# Recognition of SpoVG by a helical minibinder

A protein surface rich in charged and polar groups poses a problem of exchange: a binder must displace water from those groups and offer something at least as good in return. The site considered here, on the bacterial putative septation protein SpoVG, mixes arginines and a lysine with polar loops and nonpolar side chains on its strands. All structures and binding effects described were computed, and none was measured.

Target sequence: MKITDVKVFLRESNQLKAFVNIVIDDAFIIRNIKVIEGENGLFIAMPSRRLSSGEYRDIAHPINTETRNYIEQTIIEKYKEVLKEALDAAESSEEAKHSYDEEE

Starting binder, 88 residues: ESAAERYYRLYDRAAEEDDEDSRFSLIDLVRRQSPEVVVAFAERFLASWLSRDESDVDDAWNAYDAAENAGSAGKEIADRFLAILQGQ

Modelled complex:
């Protein structure tokens, strides 16, 4: 199983950092995976439903540890990349303003 | 009749029809409204979300995000969402 595309939709809340869609083997999509800031760092939560009993049920989830770690690592790395690109874009705007002051 | 109730009716219809794209884009549209509209929508949303036999957790996280980004006006409702979504 191979993740062949990752699309990150950044959020600005304290806990919810992004919604993420992944494509598996160019053939299957999982939408609305969440990147969440927890006590011990970032983690992902699979798309889910809440039942009237209060129980949560994932719409899709990995069924072994290797797959879970692969999906989580792939998503979190892409999230950090997209976040860095967004921050760099804001910084480049500031650097363009200062480039005339800095000799290169 | 209020802007918030109109947005909620459109969301509720999209949810009834299982139209995921419309559900998400309605909440995204709401986040661009005034804090008062966002908060009123979020409160109506949460009441309905809790009363349903089955509720979309991802929509609730999106509504939480909208409420938290409504500034101080949204803090109370955003805290209520977060308590429910993370479990106390």
């Amino acid at each position: 199983m191979k993740i062949t595309d990752v699309k990150v939709f950044l959020r600005e809340s304290n806990q919810l950092k992004a919604f993420v869609n992944i494509v598996i083997d160019d053939a299957f999509i999982i939408r609305n995976i969440k990147v969440i800031e927890g006590e011990n760092g970032l983690f992902i939560a699979m798309p889910s439903r809440r039942l009237s009993s209060g129980e949560y049920r994932d719409i899709a989830h990995p069924i072994n540890t290797e797959t879970r770690n692969y999906i989580e690592q792939t998503i979190i790395e892409k999230y950090k990349e997209v976040l860095k690109e967004a921050l760099d874009a804001a910084e480049s705007s500031e650097e363009a303003k200062h480039s005339y002051d800095e000799e290169e | 009749e209020s802007a918030a109730e109109r947005y909620y009716r459109l969301y509720d219809r999209a949810a009834e029809e299982d139209d995921e794209d419309s559900r998400f884009s309605l909440i995204d549209l709401v986040r661009r409204q005034s804090p008062e509209v966002v908060v009123a929508f979020a409160e109506r949303f949460l009441a309905s979300w809790l009363s349903r036999d089955e509720s979309d957790v991802d929509d609730a996280w999106n509504a939480y995000d909208a409420a938290e980004n409504a500034g101080s006006a949204g803090k109370e409702i955003a805290d209520r969402f977060l308590a429910i979504l993370q479990g106390q």

The starting binder met the target mainly through helix 2, helix 4 and the loop leading into helix 4. That loop and binder V57 made backbone hydrogen bonds along target residues 48 to 52, while binder F24 and W61 lay against nonpolar side chains and acidic residues paired with the target's basic ones. Each round mutated the working design, the best found up to that point, and was judged against it.

1. The first round combined D53->G in the binder's loop with E68->F in helix 4, and predicted affinity fell. Glycine preserved the backbone hydrogen bond to target S52. Phenylalanine still rested on target S13 and N14, but could not reproduce the glutamate's hydrogen bonds to the side chain and backbone of N14. That loss is a plausible cause, although a more flexible loop may also have contributed.

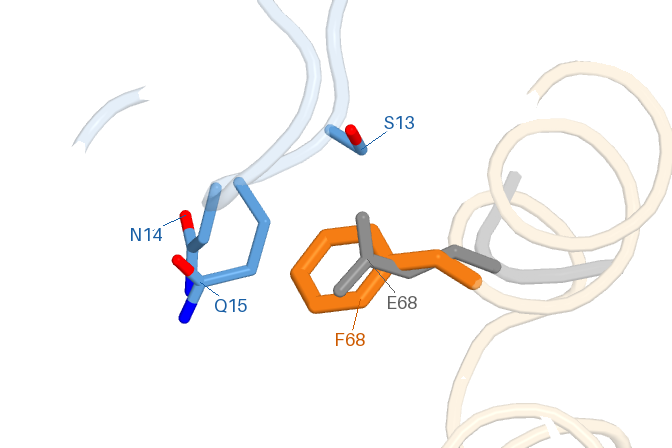
E68->F beside target S13, N14 and Q15, with the old side chain in gray, the new one in orange and target residues in blue. Each close-up shows one of several predicted models, with close polar atoms joined by dashes; the text goes by what most predictions agree on, which may be fewer bonds.

2. With E20->Q in helix 2 and E68->D in helix 4, predicted affinity rose, and both entered the working design. Glutamine gave up a salt bridge to target R31 but hydrogen-bonded to target N21 as well as N32, since an amide can both donate and accept. Binder D18 now paired with that arginine, and binder F24 reached target F9. The shorter D68 retained the glutamate's contacts. This round alone could not apportion the credit.

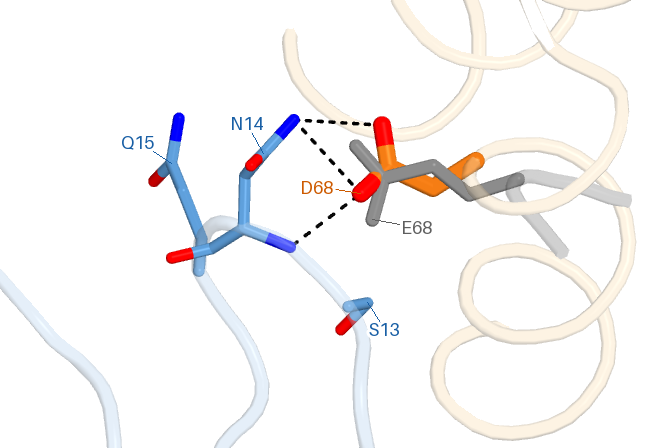
E68->D near target S13, N14 and Q15.

3. D68->H lowered predicted affinity. Histidine made the same kinds of contact with target S13 and N14, but neighbouring binder Y64 lost a hydrogen bond to the backbone of target Q15. The bulkier ring may have disturbed the fit of helix 4 against this loop.

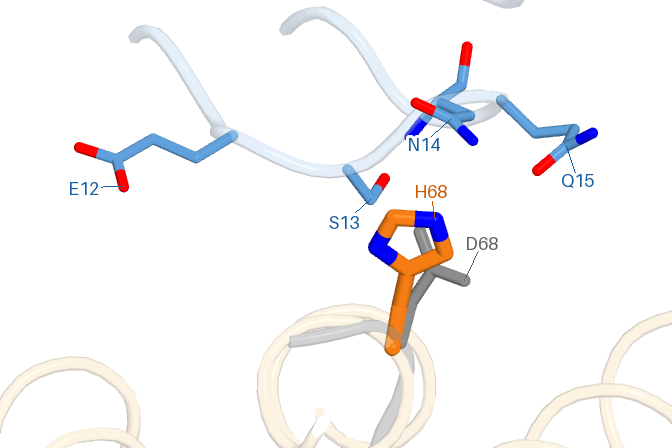
D68->H alongside target residues E12 to Q15.

4. Reverting Q20->E while making E54->D in the loop brought a fall in predicted affinity. E20 bonded to target N32 but not N21, and the contacts of binder D18 with target R31 and binder F24 with target F9 disappeared. D54 kept the salt bridge to target R49 but no longer lay against target L51. Either mutation could have been responsible.

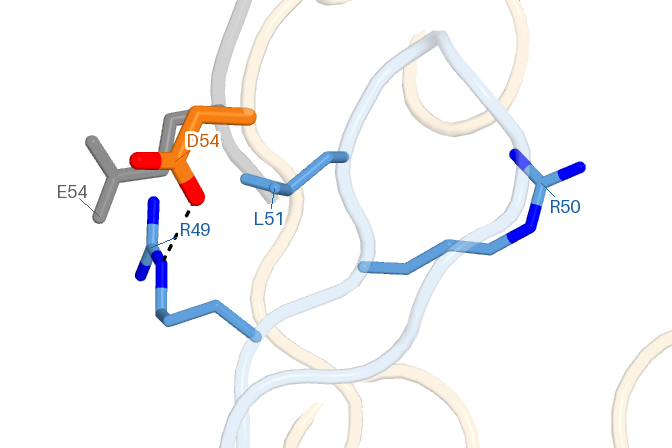
E54->D with target R49, R50 and L51.

5. The loop mutation D56->W left predicted affinity about the same and was not retained. A salt bridge to target R49 gave way to packing against R49 and target I59, while binder Q20 lost its hydrogen bonds. The added nonpolar contact may have roughly offset the polar losses.

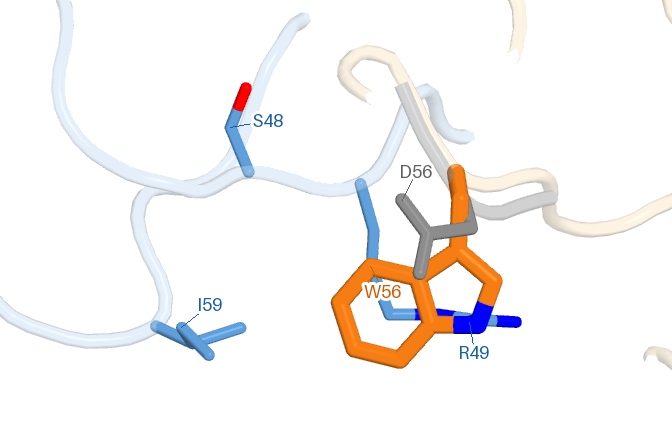
D56->W near target S48, R49 and I59.

6. Predicted affinity rose with S55->A, in the same loop, and the working design took on the alanine. Both residues bonded to target R50 backbone to backbone, so the hydroxyl was not needed for that link. The backbone of binder R52 gained a hydrogen bond to the same arginine, suggesting that alanine let the loop settle more favorably.

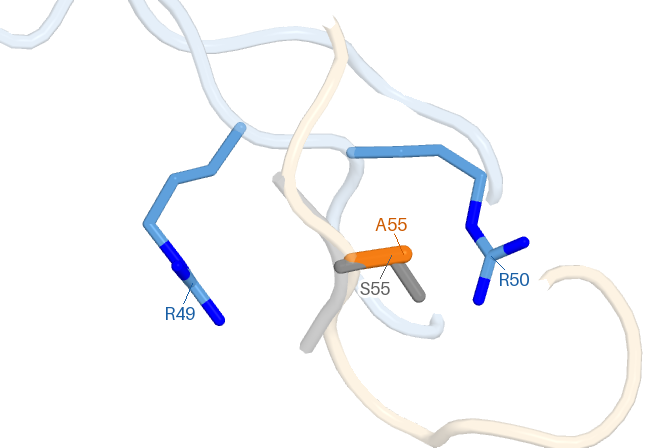
S55->A beside target R49 and R50.

7. At the same position, A55->E made predicted affinity fall sharply. The glutamate kept the backbone bond and added a salt bridge to target R50, but the backbones of binder W49 and R52 lost their hydrogen bonds to that residue. The new ion pair seems to have displaced an arrangement worth more than itself.

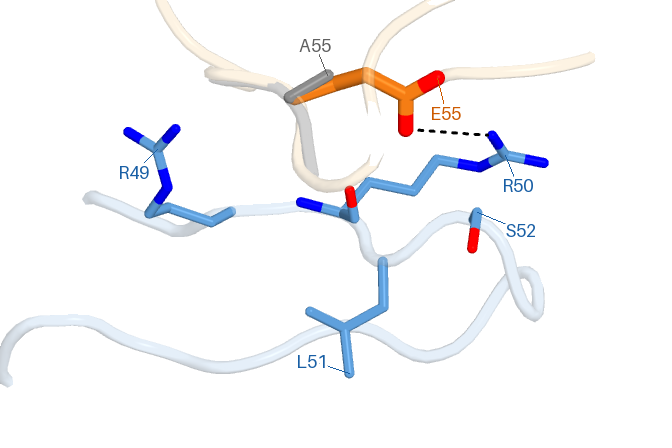
E55 in place of alanine, with target R49, R50, L51 and S52.

8. F24->N in helix 2 produced a large drop in predicted affinity. The phenyl ring had lain against target F9 and F19, whereas asparagine found no lasting partner. Binder D18 also parted from target R31, and binder Q20 from target N21. The ring probably both buried nonpolar surface and positioned the helix for its polar contacts.

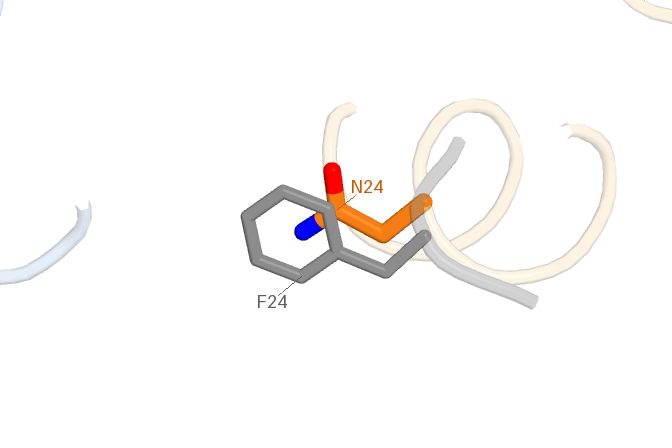
F24->N, with the old binder laid onto the new pose and no target residue near enough to draw.

9. Predicted affinity scarcely moved with D65->N in helix 4, so the aspartate stayed. It had formed a salt bridge with target R11 and hydrogen bonds with target S13; asparagine only grazed that loop, while binder N69 gained a bond to the backbone of target E12. The aspartate's interactions may have done little more than repay the cost of stripping water from its charge.

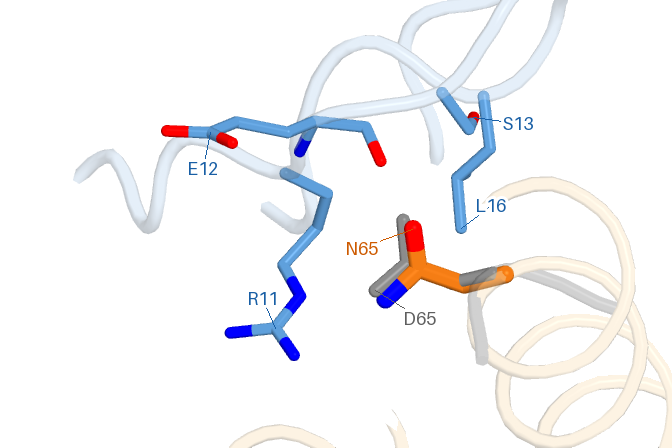
D65->N among target R11, E12, S13 and L16.

10. When Q20->D was tried, predicted affinity fell. Aspartate formed a salt bridge with target R31 and kept a hydrogen bond to target N21, but lost the bond to target N32 and the glutamine's packing against the arginine. Reaching both asparagines apparently mattered more than adding a charge.

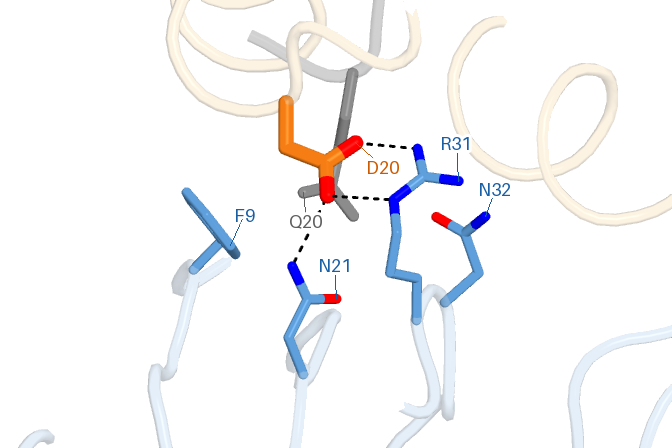
Q20->D with target F9, N21, R31 and N32.

11. D18->W, in the loop before helix 2, was paired with E54->D, and predicted affinity fell steeply. Tryptophan gave up the salt bridge to target R31 without finding a stable contact of its own. D54 again held target R49 but let go of L51, and binder F24 lost touch with target F9. The cost could not be assigned to either mutation alone.

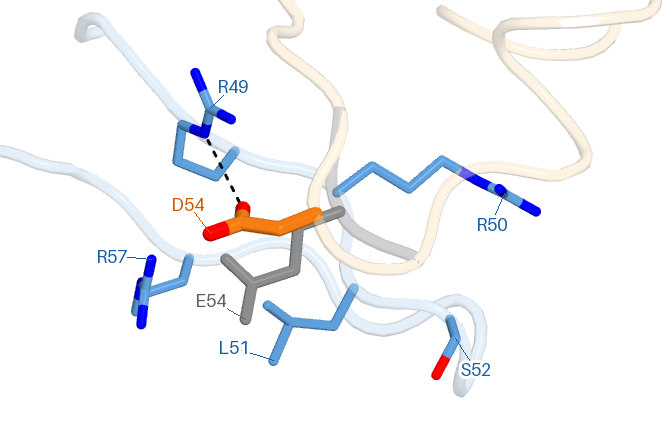
E54->D near target R49, R50, L51, S52 and R57.

12. Q20->M caused predicted affinity to fall. Methionine, similar in reach to glutamine, still packed against target R31 but made no hydrogen bond to target N21 or N32. Together with the aspartate result, this suggested that the position needs both length and a polar tip.

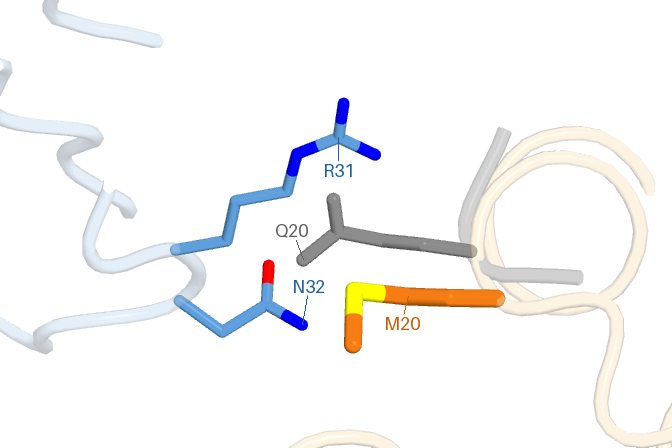
Q20->M beside target R31 and N32, with the old binder laid onto the new pose.

13. Restoring glutamate through D68->E reduced predicted affinity. The longer side chain kept its bonds to target N14 and even added one to target S13, yet binder Y64 lost its bond to the backbone of target Q15, as it had with histidine. Tested alone, aspartate was thus the preferred acid, perhaps because a short side chain lets the helix sit closer.

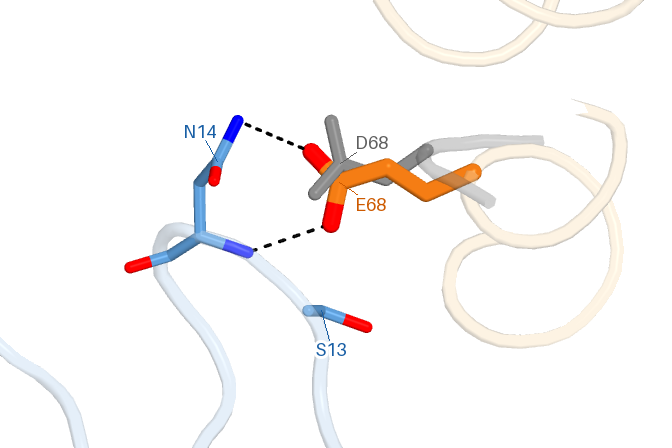
D68->E next to target S13 and N14.

14. In helix 3, L50->E led to a fall in predicted affinity. Leucine and glutamate alike only brushed target R50, and no salt bridge formed. The contacts do not explain the result; the leucine may instead support the binder's own fold.

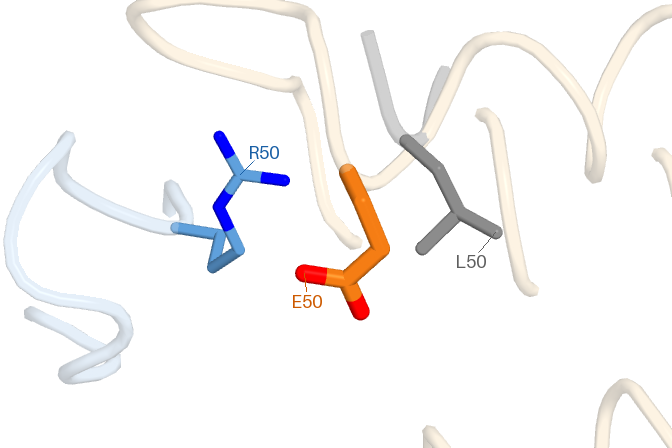
Binder L50->E near target R50.

15. Combining L50->K with Q88->K at the binder's C terminus sent predicted affinity far lower. K50 remained at the fringe of target R50, K88 lost the glutamine's packing on target Y56, and binder Q20 lost its hydrogen bonds. Extra positive charge may be unwelcome near this arginine-rich surface, but the mutations were not tested separately.

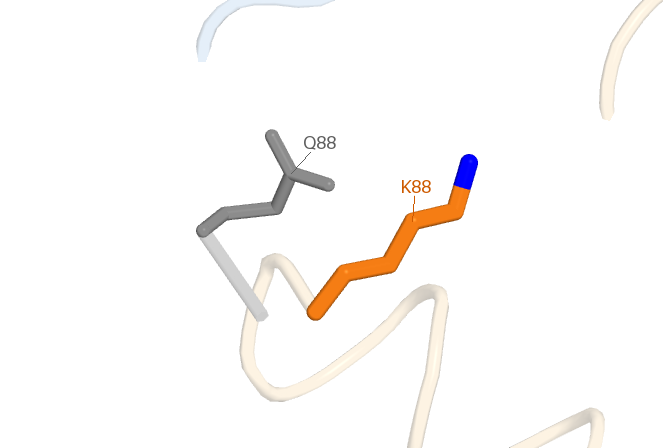
Q88->K, with the old binder laid onto the new pose and no target residue within drawing range.

16. D58->E in helix 4 made no appreciable difference to predicted affinity and was set aside. Either acid paired with target K34 and lay against target N32 and P47. Glutamate also reached target F19 and the backbone of S48, while binder V57 lost contact with target R50. This position appeared to tolerate both lengths.

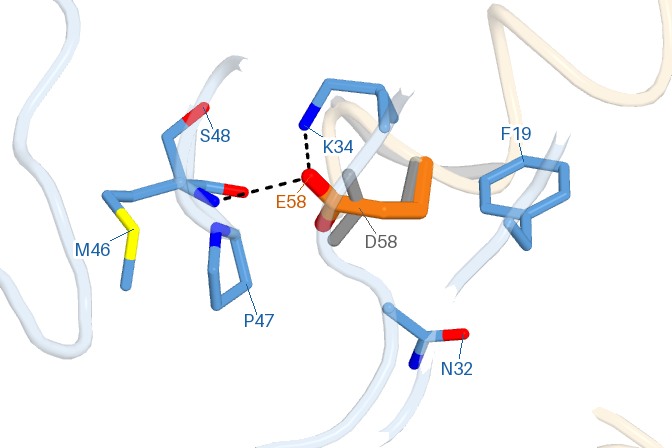
D58->E amid target F19, N32, K34, M46, P47 and S48.

17. Predicted affinity fell after R31->Y in the binder's helix 2. The arginine had packed against target E12 and formed a salt bridge with it, whereas tyrosine merely skimmed target R11 and E12. Loss of the complementary charge is the likely explanation.

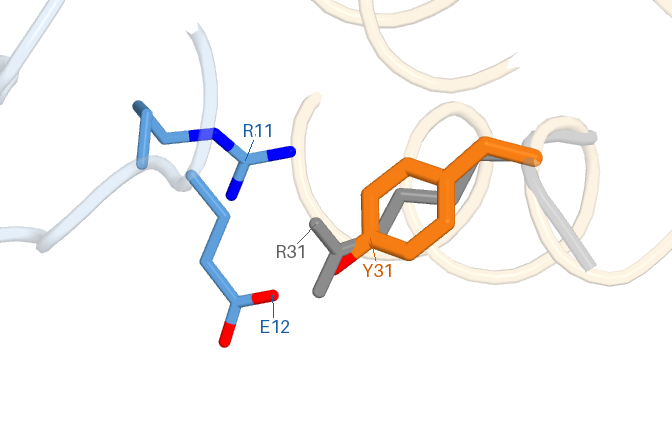
Binder R31->Y facing target R11 and E12.

18. D65->S raised predicted affinity and was carried into the working design. Like asparagine, serine surrendered the bonds to target R11 and S13 and made only glancing contact, while binder D58 gained a hydrogen bond to the backbone of target S48. Since asparagine had brought no gain, removing the charge seems insufficient as an explanation; the smaller size may have eased the fit.

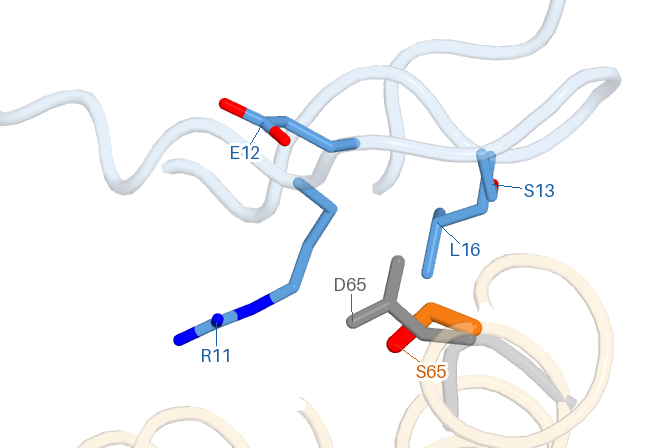
D65->S among target R11, E12, S13 and L16.

The best design overall came from round 18 and carried E20->Q, S55->A, D65->S and E68->D. Its predicted affinity was far above that of the starting binder, and its interface was modelled with confidence.

Final binder: ESAAERYYRLYDRAAEEDDQDSRFSLIDLVRRQSPEVVVAFAERFLASWLSRDEADVDDAWNAYSAADNAGSAGKEIADRFLAILQGQ

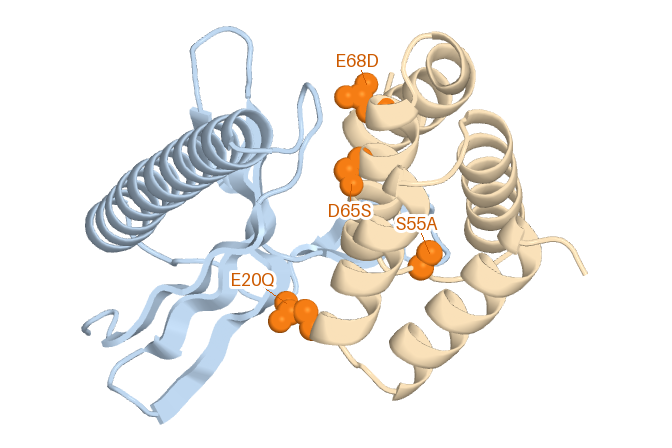
The whole final complex, with the target in pale blue, the binder in pale orange and side chains that differ from the start as orange spheres.

The predictions favor a binder that combines nonpolar anchors with closely fitted polar groups. An aromatic ring at binder position 24 covers target F9 and F19. Binder W61, against target L16, K34 and I36, and binder V57, along target S48 to R50, also carry the modelled interface, though neither was mutated. Binder position 20 favors glutamine, spanning target N21 and N32, and position 68 a short acid against target N14. Arginine suits binder position 31, opposite target E12, and either acid serves at 58, opposite target K34. Binder D18, D28 and E54 meet target R31, R11 and R49 respectively, although their separate worth was not established.

Small side chains are favored at binder positions 55 and 65, where alanine and serine did best. The changes to avoid are a small polar residue at 24, a larger side chain at 68, a charge in place of leucine at 50, and an acid at 20 or 55. At those last two positions, predicted affinity fell even when a new salt bridge formed, which suggests that an ion pair here should be judged by the hydrogen bonds it displaces.